# Side-chain changes in a nanobody directed at a MoaD/ThiS family protein

The target was a MoaD/ThiS family protein from Euzebya.

Target sequence: MASTTVRLPGVLRPAIGGVREVSVNGTTVREAVEDLCRQHPTLTVRLFDEDGHLRRHVLCVHNGATTRLDDELALADGDELAILPAVSGG

Starting nanobody (VHH): EVQLVESGGGLVQPGGSLRLSCAASGRTDSILAMGWFRQAPGQEREFVALIEWGTDTADYSDSAKGRFTISRDNAKNTVYLQMNSLKPEDTGVYFCAAVAFDRAIRYYWGQGTQVTVSS

Structure prediction before any mutation:
């Protein structure tokens, strides 16, 4: 079972009691973020839009490369995903 | 599917209080969290508060912190929003939301209840 560590930015940590990292399961970025939100449902409003899609403006770093959360990038066991603070993209 | 029914909106003076209620029915076993969003005329819908189903864990927007309190009654499948120290900028339609998981994250929405804060 593949597991990925998700690091949370400071602005999201209060929603889940100050937790900085969460271990999640998933074979893609989307699946990993869905697992994160199953474990911590309060994060959902920060990561998913009203239609249930990942928010396009949220960026993350996957193994050193910046990408968007809505990408269906594959994840391997032991990968790391760092969610970046939301930056308003007008 | 999940149906949400809000109540408790109204007209109130600045500094006043209101308590909103939202009862869930239908496939409520899929609900992970419930809460509230609001929308003022000409604005996008914005997050207000969300509470996890089954715990006391809640999250609030910056504008709600310290003034609003979200709570739940699992026996009634109901969430409440106690709004104190209301300001004119709190005026808007308040929508109950349920975050559910059934193979994917989904939101369910109520029809909305009007809150007007005005002298």
């Amino acid at each position: 079972m593949a597991s990925t560590t998700v690091r949370l930015p400071g602005v999201l940590r209060p929603a889940i009691g100050g937790v900085r990292e969460v271990s999640v399961n998933g074979t893609t970025v989307r699946e990993a973020v869905e697992d994160l939100c199953r474990q911590h449902p309060t994060l959902t409003v920060r990561l998913f839009d009203e239609d249930g899609h990942l928010r396009r403006h949220v960026l993350c770093v996957h193994n050193g490369a910046t990408t968007r959360l809505d990408d269906e990038l594959a994840l391997a066991d032991g990968d790391e995903l760092a969610i970046l603070p939301a930056v308003s993209g007008g | 599917e999940v149906q949400l029914v809000e109540s408790g909106g109204g007209l109130v003076q600045p500094g006043g209080s209101l308590r909103l209620s939202c009862a869930a029915s239908g496939r409520t076993d899929s609900i992970l969290a419930m809460g509230w969003f609001r929308q003022a005329p000409g604005q996008e819908r914005e997050f207000v508060a969300l509470i996890e189903w089954g715990t006391d864990t809640a999250d609030y927007s910056d504008s709600a912190k310290g003034r609003f309190t979200i709570s739940r009654d699992n026996a009634k499948n109901t969430v409440y929003l106690q709004m104190n120290s209301l300001k004119p900028e709190d005026t808007g339609v308040y929508f109950c939301a349920a975050v559910a998981f059934d193979r994917a994250i989904r939101y369910y929405w109520g029809q909305g209840t009007q809150v007007t804060v005005s002298s």

The target site comprised an uncharged helical patch (P41, T42, T44, V45), charged helical residues (E34, R38, R46) and a loop bearing F48 and E50. Numbering ran sequentially along each chain. All structures and outcomes were model-based predictions, untested by experiment. Each mutant was built from and compared with the reference, the best design up to that point.

## 1. A58→S and D59→M

The complex bearing A58→S and D59→M was predicted to be about as tight as the starting one, which remained the reference. In CDR2, position 58 still grazed target T42. Methionine 59 gave up a salt bridge to target R46 and contact with A15, lying instead against target T42, V45 and R46. Nonpolar contact may have offset the lost charge pairing.

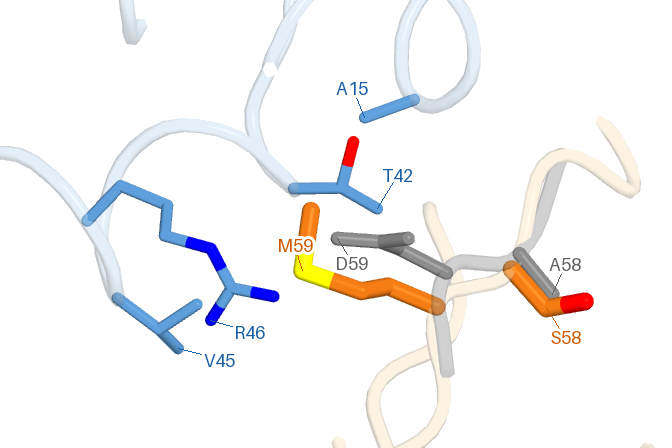
Binder D59→M and A58→S, with old side chains gray, new ones orange, and target A15, T42, V45 and R46 blue. Only one of the repeated predictions is pictured each time, with dashes for its possible hydrogen bonds; the discussion ignores those that don't recur across predictions.

## 2. A33→L, F101→L and Y107→W

The prediction was that A33→L, F101→L and Y107→W weakened binding, and they were dropped. In the reference, binder A33 lay near target P41, binder F101 met target R38, and binder Y107 hydrogen-bonded to the target backbone at T44 and F48. The mutant could not be placed reliably, leaving the cause unresolved.

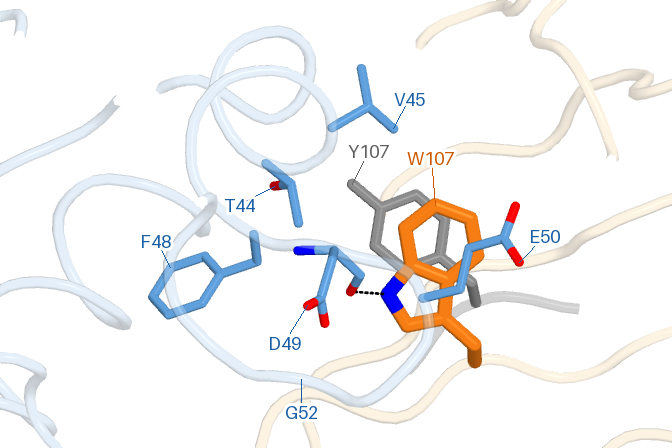
Binder Y107→W with target T44, V45, F48 and E50.

## 3. T57→A and D102→E

Carrying T57→A and D102→E, the binder was expected to attach about as firmly, so the reference stood. Binder T57 had only brushed target A15 and T42, and neither residue at binder position 102 made lasting contact, suggesting there was little to lose.

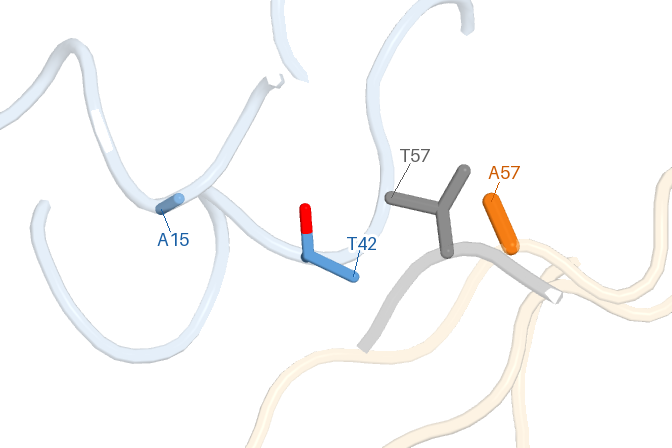
Binder T57→A with target A15 and T42.

## 4. E52→I

Given E52→I, the mutant was expected to fall far short of the reference in binding and was discarded. The CDR2 glutamate had rested against target P41 and T42. No dependable arrangement emerged with isoleucine, whose branched, nonpolar bulk may have fitted poorly where a flexible, polar chain could turn toward solvent.

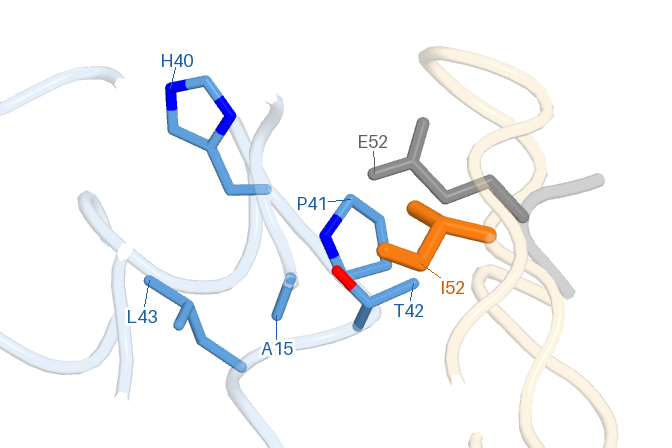
Binder E52→I, superimposed on the reference pose, with target H40, P41, T42 and L43.

## 5. F101→Y and A104→K

With F101→Y and A104→K, the modelled interaction lost strength, and neither change was kept. These CDR3 positions had contacted target R38 and skimmed target E34, respectively. Lysine could in principle pair with that glutamate, but the mutant's placement was too uncertain to explain the result.

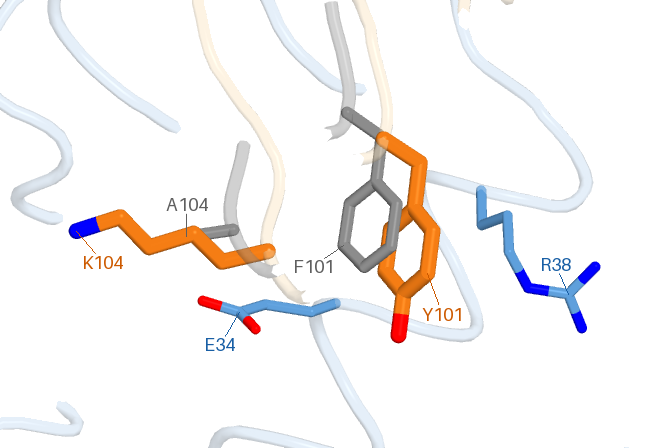
Binder F101→Y and A104→K with target E34 and R38.

## 6. D59→P and Y107→A

The mutant with D59→P and Y107→A was predicted to bind about as well and was not adopted. It lost the salt bridge to target R46 and the tyrosine's hydrogen bonds to the target backbone. The binder shifted, bringing its F47 against target R46 and its V99 against target P41 and V45, which possibly compensated.

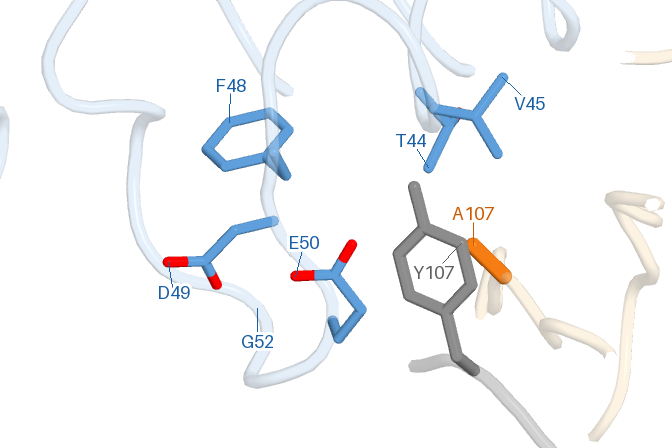
Binder Y107→A with target T44, V45, F48 and E50.

## 7. F101→L

The complex bearing F101→L was predicted to be tighter, and this mutant became the reference. Leucine preserved the contact with target R38 and added one with target E34, while binder I105 replaced Y107 against target T44. A smaller aliphatic side chain may have nestled against these long helical side chains better than a ring.

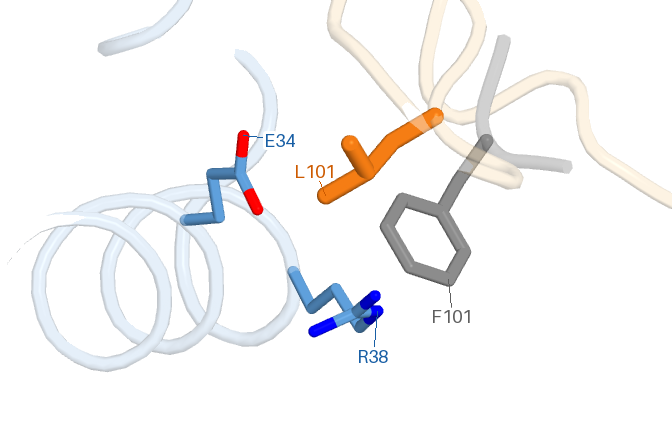
Binder F101→L with target E34 and R38.

## 8. L32→Y, E52→M and D59→T

Modelling suggested that L32→Y, E52→M and D59→T greatly weakened binding, so they were dropped. The original residues had engaged target R38, P41, T42 and R46; the mutant had no trustworthy placement. Nonpolar bulk at binder position 52 recalled mutant 4, although any of the changes could have contributed.

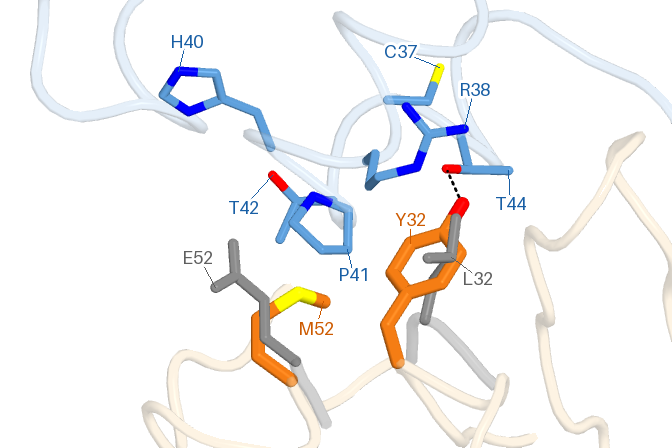
Binder L32→Y and E52→M with target C37, R38, P41 and T42.

## 9. A58→Q

Carrying A58→Q, the binder was expected to attach less firmly, and alanine was retained. Glutamine lost the marginal contact with target T42, and binder L32 left target R38. However, binder E52 gained hydrogen bonds to target T42, so the contacts did not clearly explain the decline.

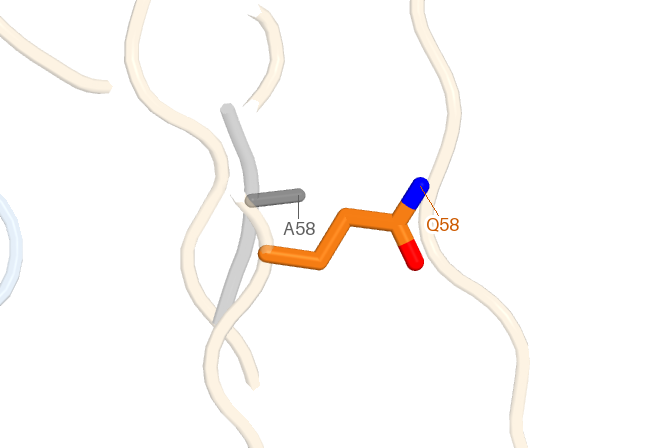
Close-up of binder A58→Q.

## 10. L32→K and D59→E

Given L32→K and D59→E, predicted binding fell far below that of the reference, which stood. Binder L32 had lain against target R38 and P41, and binder D59 had paired with target R46. Lysine might have been repelled by target R38, but the changes were not separated and no reliable complex emerged.

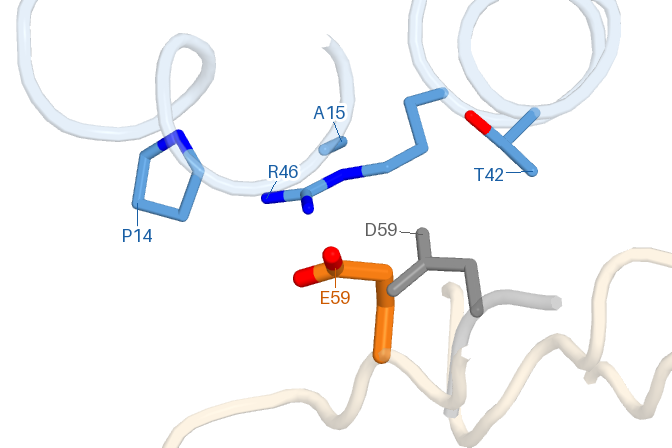
Binder D59→E with target P14, A15, T42 and R46.

## 11. D29→S and R103→G

With D29→S and R103→G, the computed interaction kept roughly the same strength, and the reference was unchanged. CDR1 position 29 made no persistent contact in either form, and glycine removed only a glancing contact with target E34.

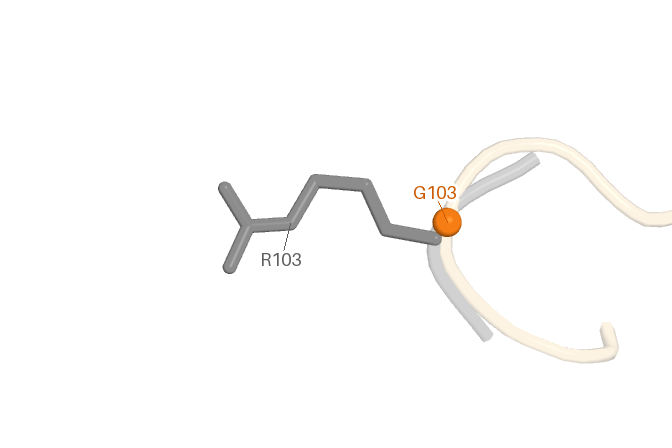
Close-up of binder R103→G.

## 12. E52→A and A104→T

The mutant with E52→A and A104→T was predicted to bind better and became the reference. Binder A52 kept contact with target P41 but not T42, while binder A33 replaced L32 against that proline. Binder T104 made no lasting contact. A small residue at 52 may have eased the fit, although its effect was not isolated.

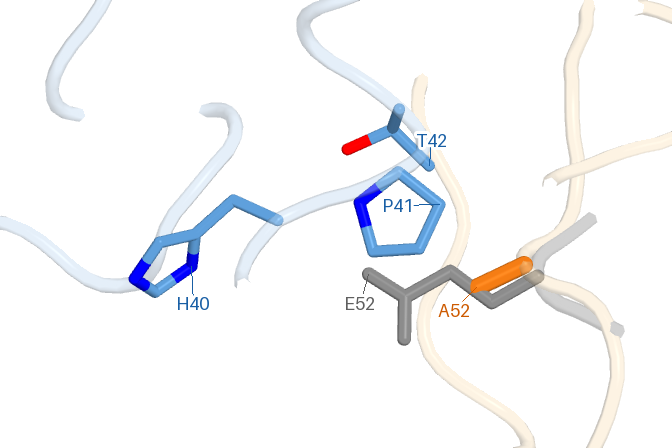
Binder E52→A with target H40, P41 and T42.

## 13. M34→I and A58→T

The complex bearing M34→I and A58→T was computed to be tighter, and both changes were carried forward. Binder position 34 stayed off the interface, and 58 still only grazed target T42. Contacts of binder F47 with target R46 and binder D59 with target A15 disappeared, leaving the improvement unexplained.

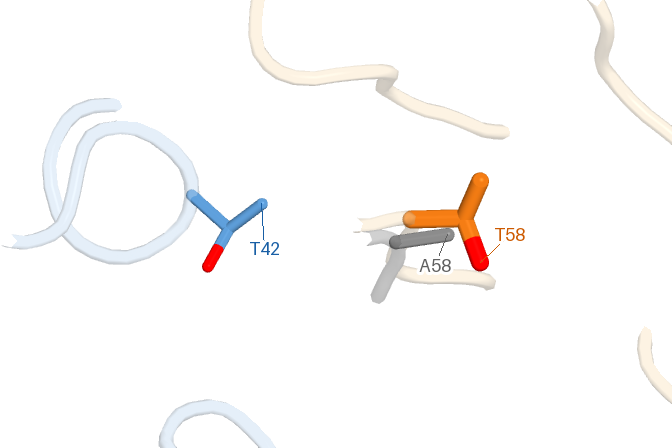
Binder A58→T with target T42.

## 14. L50→G

The prediction was that L50→G weakened binding, so leucine stayed. This CDR2 side chain had covered target T42 and V45, whereas glycine scarcely reached the threonine. Lost nonpolar packing probably outweighed a new hydrogen bond between the binder's D102 backbone and target R38.

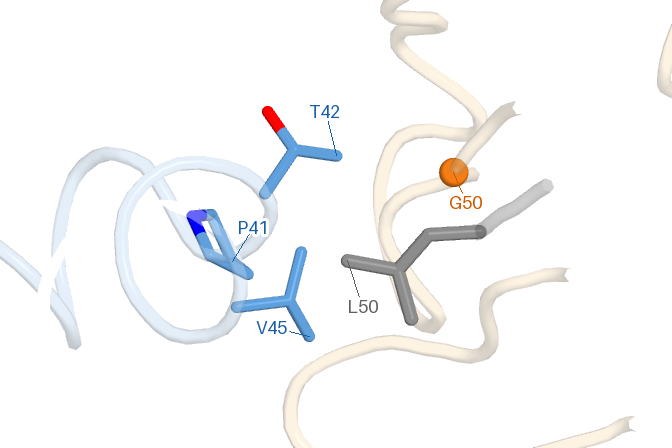
Binder L50→G with target P41, T42 and V45.

## 15. G54→R, R103→G and R106→P

Carrying G54→R, R103→G and R106→P, the binder was expected to attach far less firmly and was set aside. None of the original residues had made substantial contact, and the mutant's position was uncertain. Since mutant 11 had tolerated R103→G, losing glycine at 54 or adding proline at 106 may have distorted the binder's loops.

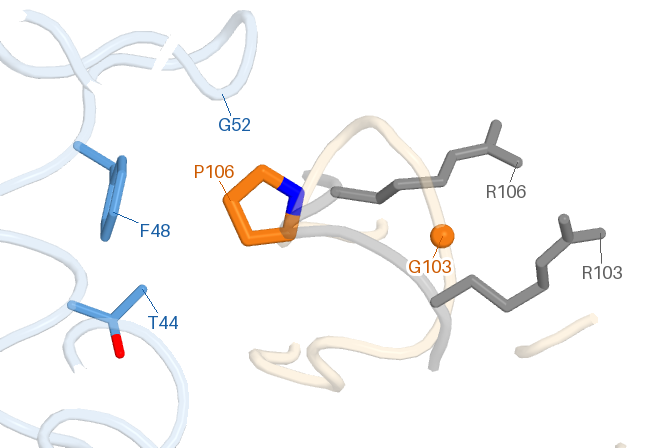
Binder R106→P and R103→G with target T44, F48 and G52.

## 16. L50→I, T55→G and R103→P

Given L50→I, T55→G and R103→P, the mutant was expected to surpass the reference in binding, and replaced it. Isoleucine still covered target T42 and V45, position 55 remained out of contact, and proline, like arginine, skimmed target E34. Binder I105 gained a backbone hydrogen bond to target E34 while leaving target T44 and G52. Proline may have helped position CDR3, but no change could be credited alone.

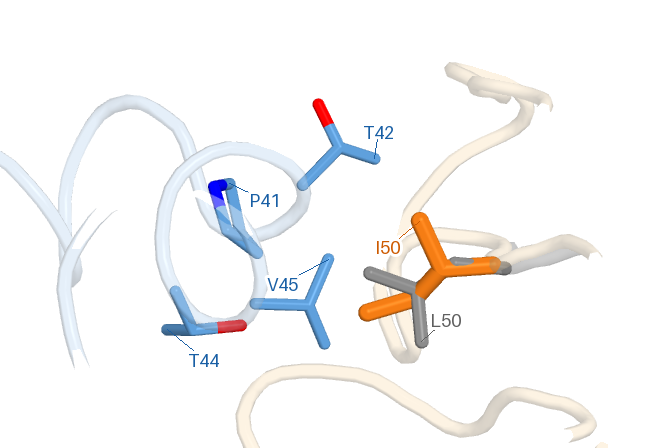
Binder L50→I with target P41, T42, T44 and V45.

## Final design and target preferences

Mutant 16 was the best overall, with predicted binding far better than at the start. It carried M34→I, L50→I, E52→A, T55→G, A58→T, F101→L, R103→P and A104→T.

Final sequence: EVQLVESGGGLVQPGGSLRLSCAASGRTDSILAIGWFRQAPGQEREFVAIIAWGGDTTDYSDSAKGRFTISRDNAKNTVYLQMNSLKPEDTGVYFCAAVALDPTIRYYWGQGTQVTVSS

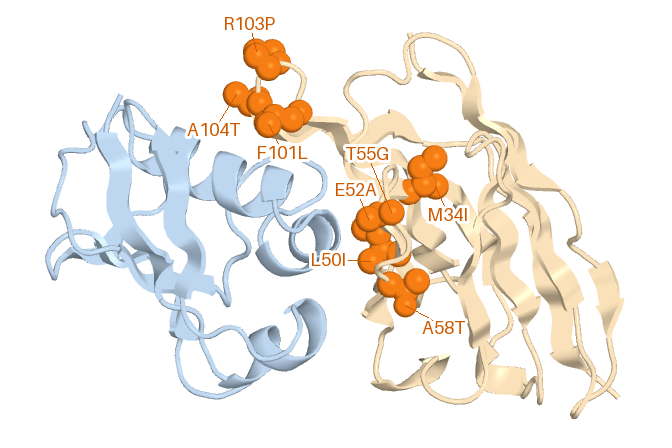
The final complex, with the target pale blue, the binder pale orange and side chains differing from the start as orange spheres.

The predictions favored compact, nonpolar side chains over the target's helices. In the confidently modelled final interface, binder A33 and A52 met target P41, binder I50 covered target T42 and V45, and binder V99 met target T44. Binder L32 lay against target C37 and R38, and binder L101 and I105 against target E34.

Aromatic and charged residues completed the surface. Binder F37, F47 and Y107 contacted target V45, binder W109 met target E50, and salt bridges joined binder R45 to target E50 and binder D59 to target R46. Binder D59 and Y107 nevertheless appeared replaceable when other contacts formed.

The predictions argued against isoleucine at binder position 52, glycine at 50 and glutamine at 58. Less certainly, because other changes accompanied them, they disfavored tyrosine or lysine at 32, methionine at 52, arginine at 54, tyrosine at 101 and proline at 106. The preferred binder had a small residue at 52 and medium-sized aliphatic side chains at 32, 50 and 101.